The target is 2-amino-4-hydroxy-6-hydroxymethyldihydropteridine pyrophosphokinase from Pseudomonadota.

Target sequence: MSNVQAQRDNGSRSDSAEERRKTRLKRIIFGLGSNLGDRESYLGAAVVKLERELFLSNLRKSKIFKNPAMLLPNSPQEWDVEFFNIALSADVDLEKFSPEKILEIAKKIEKNLGRKKRAKWAPREIDIDILAIGDLRIQLGEKLIIPHPGLKERDFFVQTVSEIEPDLLALLKIS

Starting minibinder sequence: QPPTLESFFEAIRNDPDFDPNMPIPSNFPYPQQQPGMREALRNGELTPEELQEIYRYYYLLYRRRRRRRRERQQ

Predicted starting complex, target first:
Amino acid sequence: MSNVQAQRDNGSRSDSAEERRKTRLKRIIFGLGSNLGDRESYLGAAVVKLERELFLSNLRKSKIFKNPAMLLPNSPQEWDVEFFNIALSADVDLEKFSPEKILEIAKKIEKNLGRKKRAKWAPREIDIDILAIGDLRIQLGEKLIIPHPGLKERDFFVQTVSEIEPDLLALLKIS
Amino acid sequence: QPPTLESFFEAIRNDPDFDPNMPIPSNFPYPQQQPGMREALRNGELTPEELQEIYRYYYLLYRRRRRRRRERQQ
């Protein structure tokens, strides 16, 4: 091993730097839903805010999948609004943003885009779920569960995520 | 007038066509929970068994709508 311009000749050092970068960056998947107001605009605004606040890179976004809303009996007729759903995947730097911080930012974006007061069962302008962060397994009480349990339970999470991250989805469902 | 989980389960129990053991086909387009319902599942206010009962009721409603459409088209 003759030279420490190892960044060119020593593939080991170049590979190690890239491997450290890859280890630090994790593939995060969000589920975004909207069933009130201009639903496409709310989804778009959430994507922009997530990208900006978390310095996301390598974004992939699914098509919009539509689902009927679950309504309790005697819900106001104006609540019968179909959900628009997308999945968003991106690279995030977990040294800059812990999973707890990412959740905090996602909840802040929900509050900033949505109405401050609403009835308990009412539709929301935007709903942001963290579905996965690489292959990490996280349980912080009931507030943050990664992978998100909905990946096993909700067809629209599977439909949206499978469009943009089929291999990661398959890995998460096996374990 | 505001909806509650109690009023929903009362409506389900009072429906004579409701079968608590009705199987739901795997291809049924399940309705999406409002965020408040997801919060209720997380905090135990709504159990998984109760959620399944709600899904069965939505499947019953779906079948009724499809049956009425077929009858009008004949």

All structures and binding outcomes described here are computed predictions, not experimental measurements.

## Candidate 1: S7D

S7, in the binder's first helix, grazes target P73. The predicted effect of S7D on binding is a probable wash, and the starting design remains the parent. D7 settles against P73, while binder R42 loses contact with target E142. Position 7 appears to accept a negative charge without benefiting from it.

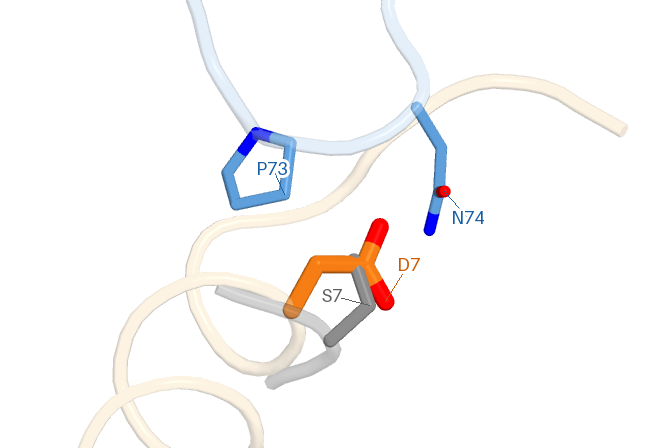
S7D beside target P73 and N74, with the old side chain gray, the new one orange and target residues blue. The close-ups each come from a single predicted structure, whose polar contacts are dashed; only those that persist from model to model count as bonds in the text.

## Candidate 2: R42W

Binder R42, in helix 2, rests against target E142. Following R42W, predicted affinity falls sharply relative to the parent, and the swap is dropped. The binder cannot be placed reliably, so its new contacts are unknown. Candidate 1 loses the E142 contact at no evident cost, suggesting that the bulky tryptophan is the problem here.

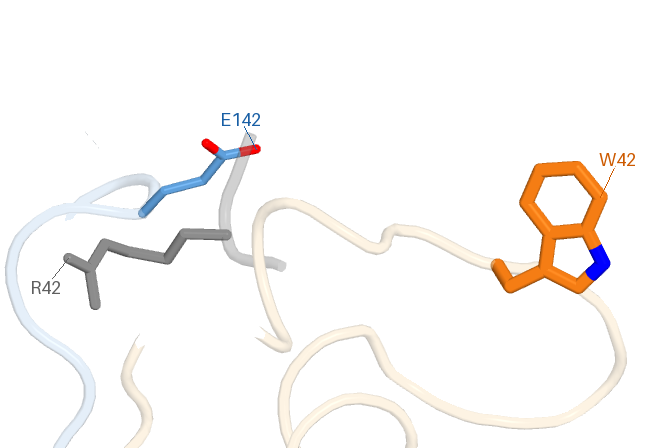
R42W superimposed on the parent's pose, near target E142.

## Candidate 3: F8R, Y55R

Binder F8 lies against target L72 and P73, and Y55, in helix 3, against target M70. After F8R and Y55R, the binder is expected to lose affinity, so the parent stands.

R8 keeps L72 and hydrogen-bonds to target S75 and the P73 backbone, but R55 only brushes M70. Binder I12 and I54 gain contacts with P73 and L72, respectively, while binder P3 loses its packing against target L72, S75 and W79. The new polar bonds probably fail to repay the lost nonpolar packing, although neither swap is tested alone.

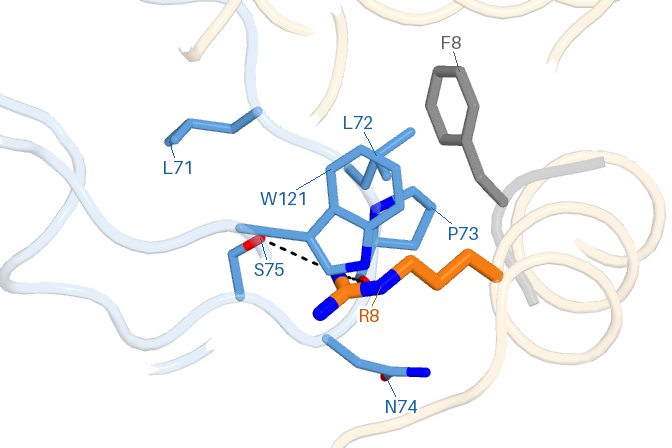
F8R beside target L72, P73, S75 and W121.

## Candidate 4: S7V, R38Y, E45Y

Binder S7 lightly touches target P73, R38 in helix 2 forms salt bridges with target D127 and D129, and loop residue E45 pairs with target K120. The prediction for these swaps is a probable severe impairment, and none is kept. No dependable binding geometry emerges. Tyrosine cannot supply arginine's charge to the aspartate pair, a plausible cause that this combination does not isolate.

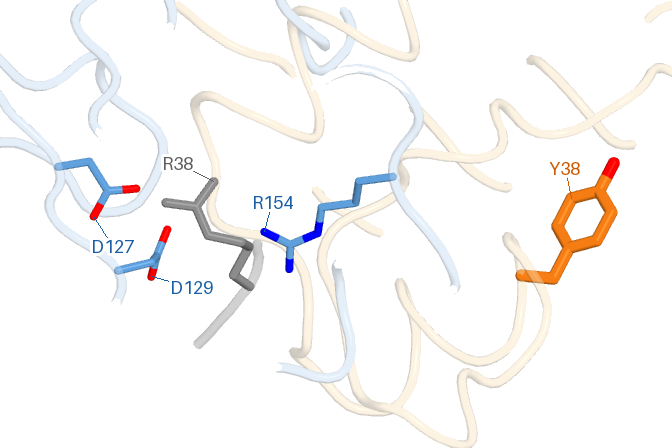
R38Y overlaid on the parent's pose, with target D127, D129 and R154.

## Candidate 5: Q34G, P35A

Binder loop residue Q34 hydrogen-bonds to target N35 and contacts F83, while P35 begins helix 2 against target R124 and D127. Computed affinity decreases following Q34G and P35A, and the parent is retained. The bound arrangement is uncertain. Removing the glutamine side chain and the proline ring may both reduce contact and loosen the backbone.

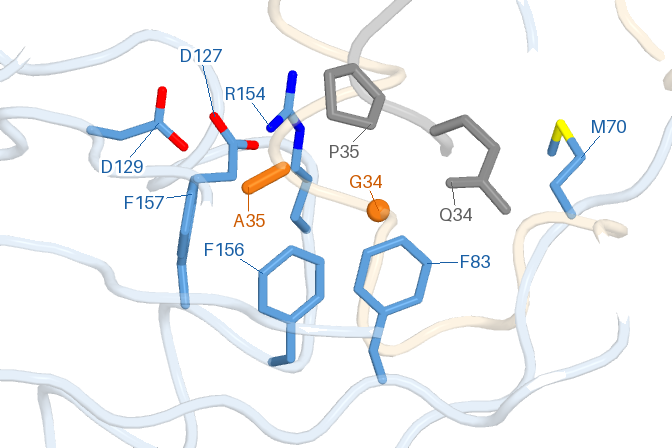
Q34G and P35A placed on the parent's pose, near target F83, D127 and F156.

## Candidate 6: E39T, R42P, L51D

In the binder's second helix, E39 forms a salt bridge with target R124 and R42 meets target E142, while L51 in helix 3 skims target M70. After these swaps, the binder shows a large predicted loss in affinity and is set aside. Its position on the target is unresolved. A missing salt bridge, a proline within a helix and a charge near methionine could each contribute.

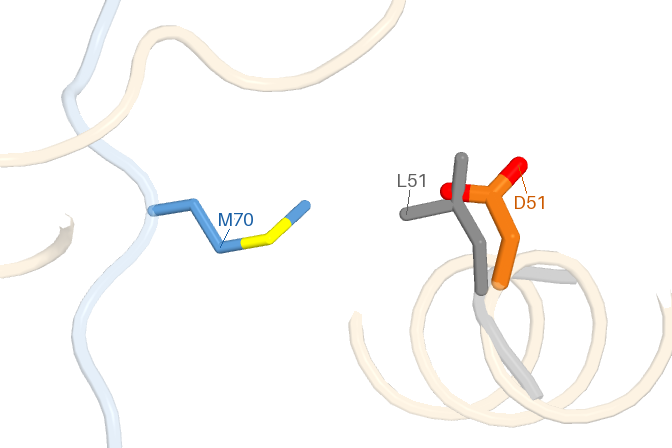
L51D superimposed on the parent's pose, beside target M70.

## Candidate 7: Q33R, P35R, M37F

Binder Q33 contacts target M70, P35 meets target R124 and D127, and M37 in helix 2 nestles among target M70, L72 and W121. The modelled result of the swaps is a probable major impairment, and the parent stays. No trustworthy contacts can be read. A rigid phenyl ring may fit poorly in methionine's place, and R35 may be repelled by R124.

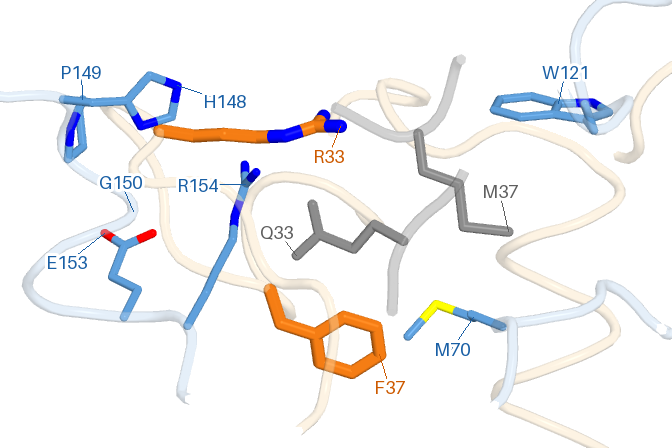
M37F and Q33R overlaid on the parent's pose, with target M70, W121 and R154.

## Candidate 8: P35D

This swap changes only binder P35, which sits against target R124 and D127. Predicted affinity decreases relative to the parent, so proline is kept.

D35 retains contact with R124 and forms a salt bridge with target R115, but lies close to the like-charged D127. Binder Q34 loses its hydrogen bond to target N35, M37 its contact with target L72, and R38 its bridge to target D129. Repulsion and the loss of proline's rigidity may unsettle the whole segment.

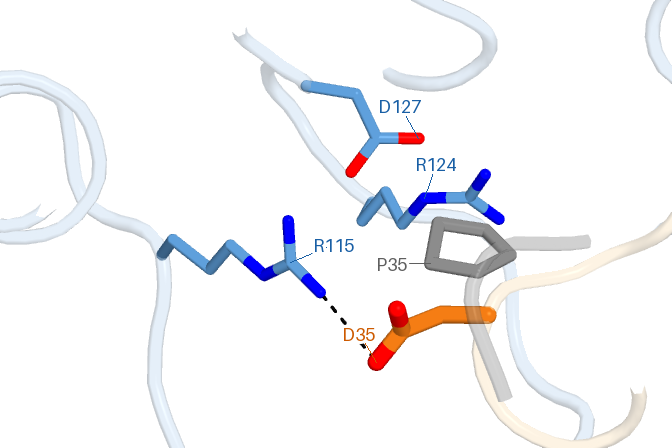
P35D among target R115, R124 and D127.

## Candidate 9: T4S, R42E, I54M

Binder loop residue T4 grazes target L72 and W121, R42 rests on target E142, and I54 in helix 3 lies against target M70. After these swaps, the binder shows a predicted gain in affinity and becomes the parent.

M54 keeps the M70 contact, S4 remains peripheral, and E42 scarcely reaches E142. Binder P3 gains packing against target N74 and W121, while Q32 stops packing against target N67. A better-seated N-terminal loop or a more adaptable side chain at 54 may help, but no single swap can be credited.

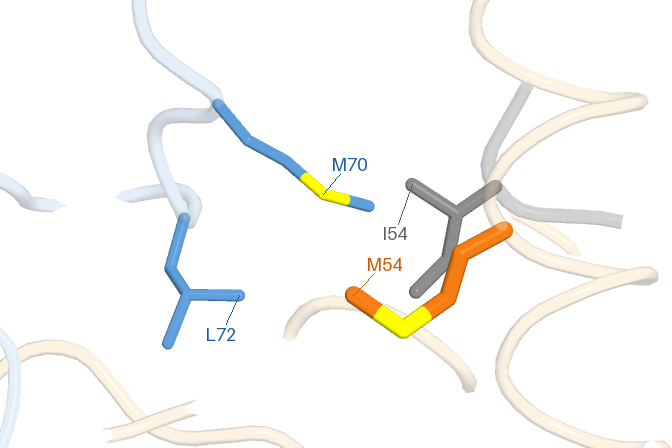
I54M beside target M70 and L72.

## Candidate 10: S7A, P29K, R72Q

Binder S7 brushes target P73 and N74, whereas binder P29, in a loop, and R72, in helix 3, make no lasting contact. The prediction is a probable wash, and the swaps are not adopted.

K29 reaches target F65, N67 and P68, and binder Q32 again packs against N67. However, binder Y30 loses its backbone hydrogen bond to N67, and P3 its packing against target W121. These gains and losses may cancel.

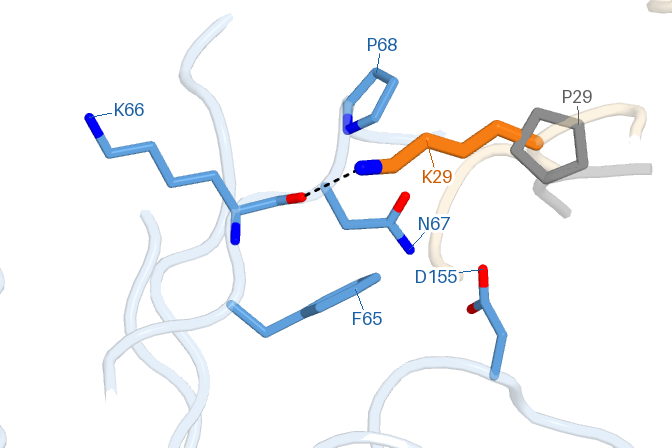
P29K near target F65, N67 and P68.

## Candidate 11: F8V, G36E, M37Y

Binder F8 contacts target L72 and P73, G36 in helix 2 just reaches target K120 and W121, and M37 lies among target M70, L72 and W121. Computed affinity drops steeply following the swaps, leaving the parent unchanged. The complex is too uncertain to assign contacts. Larger, more polar residues at 36 and 37 may crowd the surface around W121, and valine may be too short at 8.

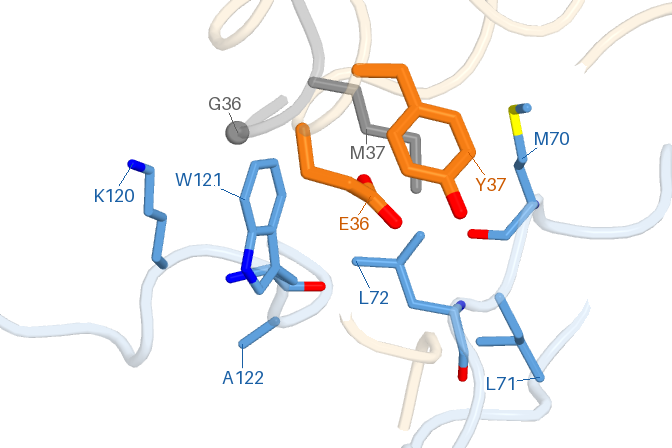
M37Y and G36E placed on the parent's pose, near target M70, L72, K120 and W121.

## Candidate 12: F8M

Binder F8 presents its aromatic ring to target L72 and P73. After F8M, the binder is expected to gain affinity, and the swap is carried forward. M8 touches the same residues, so the contacts alone do not explain the gain. A long, flexible, nonpolar side chain may follow this target loop more closely than a flat ring does.

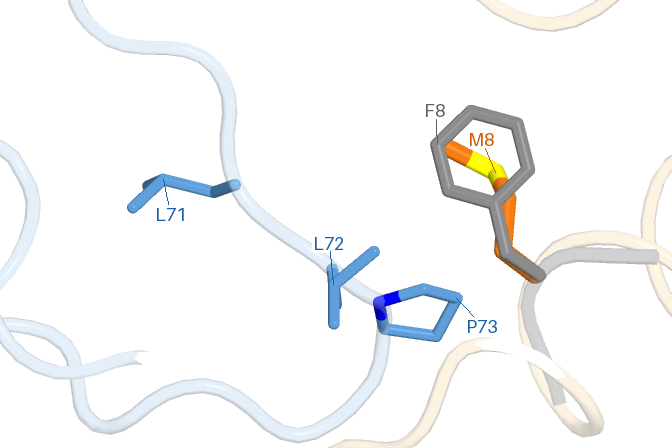
F8M beside target L71, L72 and P73.

## Candidate 13: P2R, Q34Y, L51M

Binder P2 grazes target N74, Q34 hydrogen-bonds to target N35 and contacts F83 and P123, and L51 now rests on target M70. The computed outcome of the swaps is a probable impairment, and they are discarded.

R2 and M51 keep their predecessors' contacts. Y34 packs broadly against target A69, M70, L71, F83, A122 and P123 and hydrogen-bonds to the W79 backbone. However, the N35 bond disappears, as does the bridge from binder R38 to target D129. Those polar pairings may matter more than the added surface.

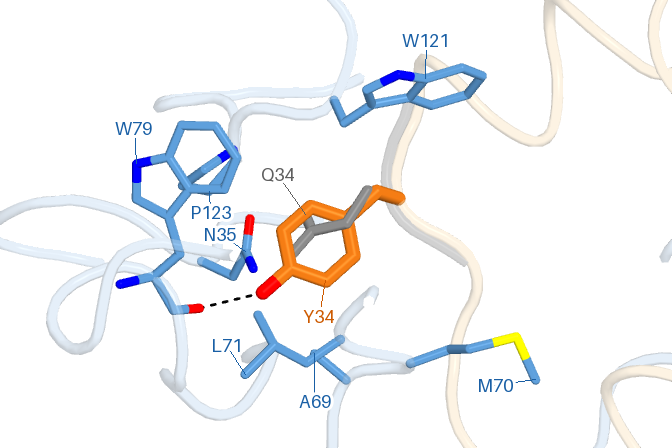
Q34Y among target N35, M70, W79 and P123.

## Candidate 14: E45D

Binder E45 forms a salt bridge with target K120. Predicted affinity is maintained following E45D, and the parent keeps glutamate. The shorter aspartate has no persistent target contact, suggesting that this bridge contributes little.

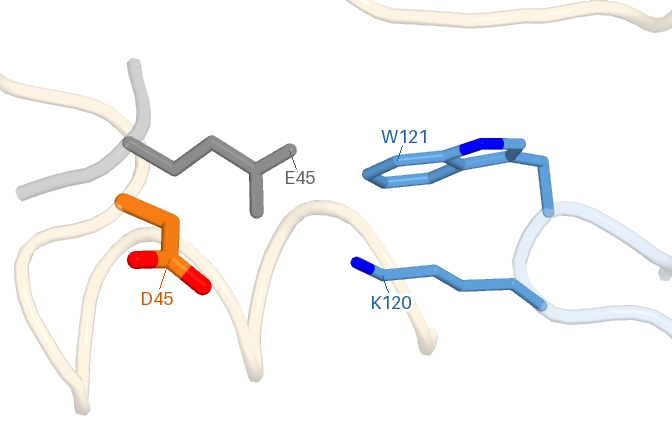
E45D near target K120 and W121.

## Candidate 15: A11R, Q33L

Binder A11, in helix 1, has no stable target contact, and loop residue Q33 now only skims target M70, F83 and R154. After A11R and Q33L, the binder shows a modelled gain in affinity and becomes the parent. R11 lies against target P73, and L33 against M70. Arginine's long side chain and leucine's nonpolar one plausibly cover more of this hydrophobic loop, though their contributions are not separated.

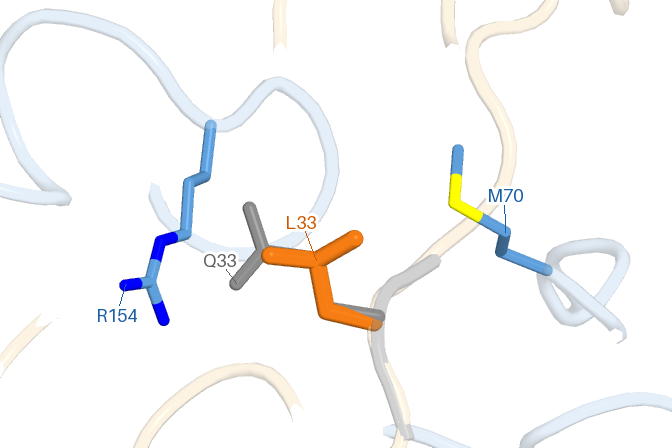
Q33L beside target M70 and R154.

## Candidate 16: M8S, Q34R

Binder M8 covers target L72 and P73, while Q34 bonds to target N35 and contacts F83 and P123. The prediction for M8S with Q34R is a probable impairment, and neither is retained.

S8 loses L72. R34 keeps glutamine's contacts and adds hydrogen bonds to the target backbone at M70 and W79. Binder S7 and R11 also bond to target N74, and M54 reaches L72. Against this, binder P3 loses packing with target W121, Y30 its bond to target N67, and R38 its bridge to target D127. The extra hydrogen bonds apparently do not compensate, and either swap could be responsible.

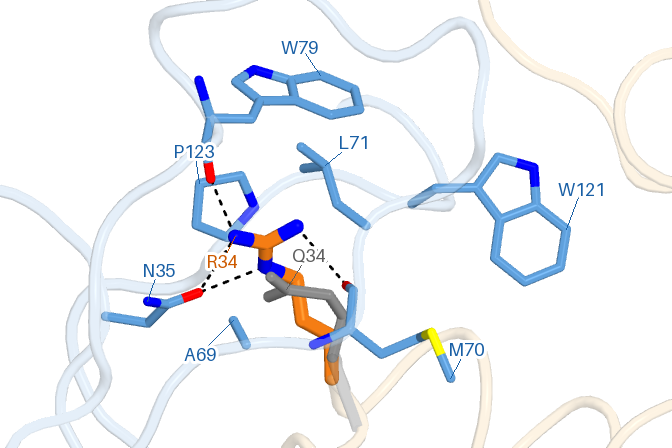
Q34R among target N35, M70, W79 and P123.

## Candidate 17: E45D

In the current parent, binder E45 still pairs with target K120. Computed affinity is essentially unchanged following E45D, and the swap is not adopted. D45 again makes no lasting contact, supporting the inference that the bridge is dispensable.

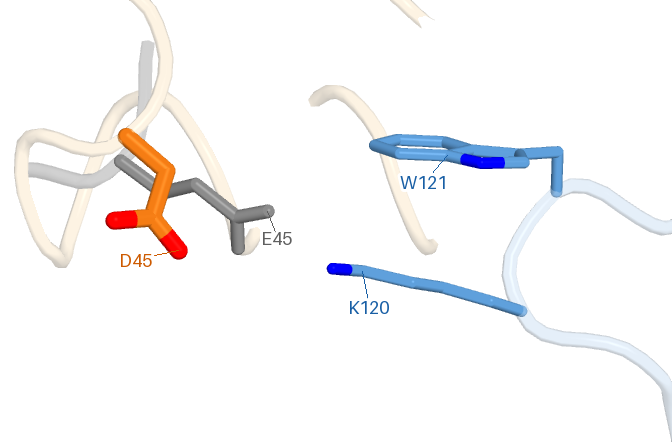
E45D beside target K120 and W121.

## Final design

Candidate 15 is the best design overall. It carries T4S, F8M, A11R, Q33L, R42E and I54M, has a confidently modelled interface, and is predicted to bind far better than the starting design.

Final sequence: QPPSLESMFERIRNDPDFDPNMPIPSNFPYPQLQPGMREALENGELTPEELQEMYRYYYLLYRRRRRRRRERQQ

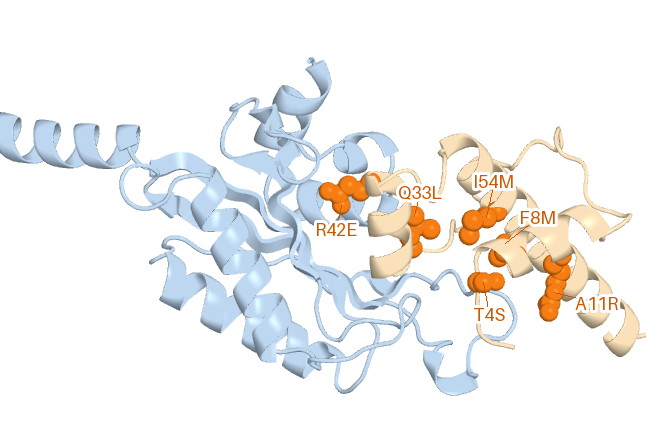
The final complex, with the target pale blue, the binder pale orange and side chains that differ from the start as orange spheres.

## What the target wants from a binder

The predictions favor nonpolar coverage of target M70, L72, P73 and W121. Binder P31, L33, M37, M54, Y55 and Y58 surround M70, while P3, L5, M8, R11 and A40 extend coverage over the rest. Methionine at 8 is the only improvement isolated to a single swap.

They also favor preserving a polar core: binder Q32 bonded to target N67, N85 and the P68 and M70 backbone, Q34 bonded to target N35, and R38 paired with target D127 and D129. Binder P35 and E39 remain against target R124. By contrast, binder position 7 tolerates small substitutions, and aspartate serves as well as glutamate at 45.

In the binder, the predictions disfavor aspartate at 35 and tryptophan at 42. Combined swaps also suggest avoiding short or charged residues at 8, aromatic residues at 37, and replacements for Q34 or R38. Added contacts tend to bring no predicted benefit when they cost the existing loop packing or the R38 salt bridges.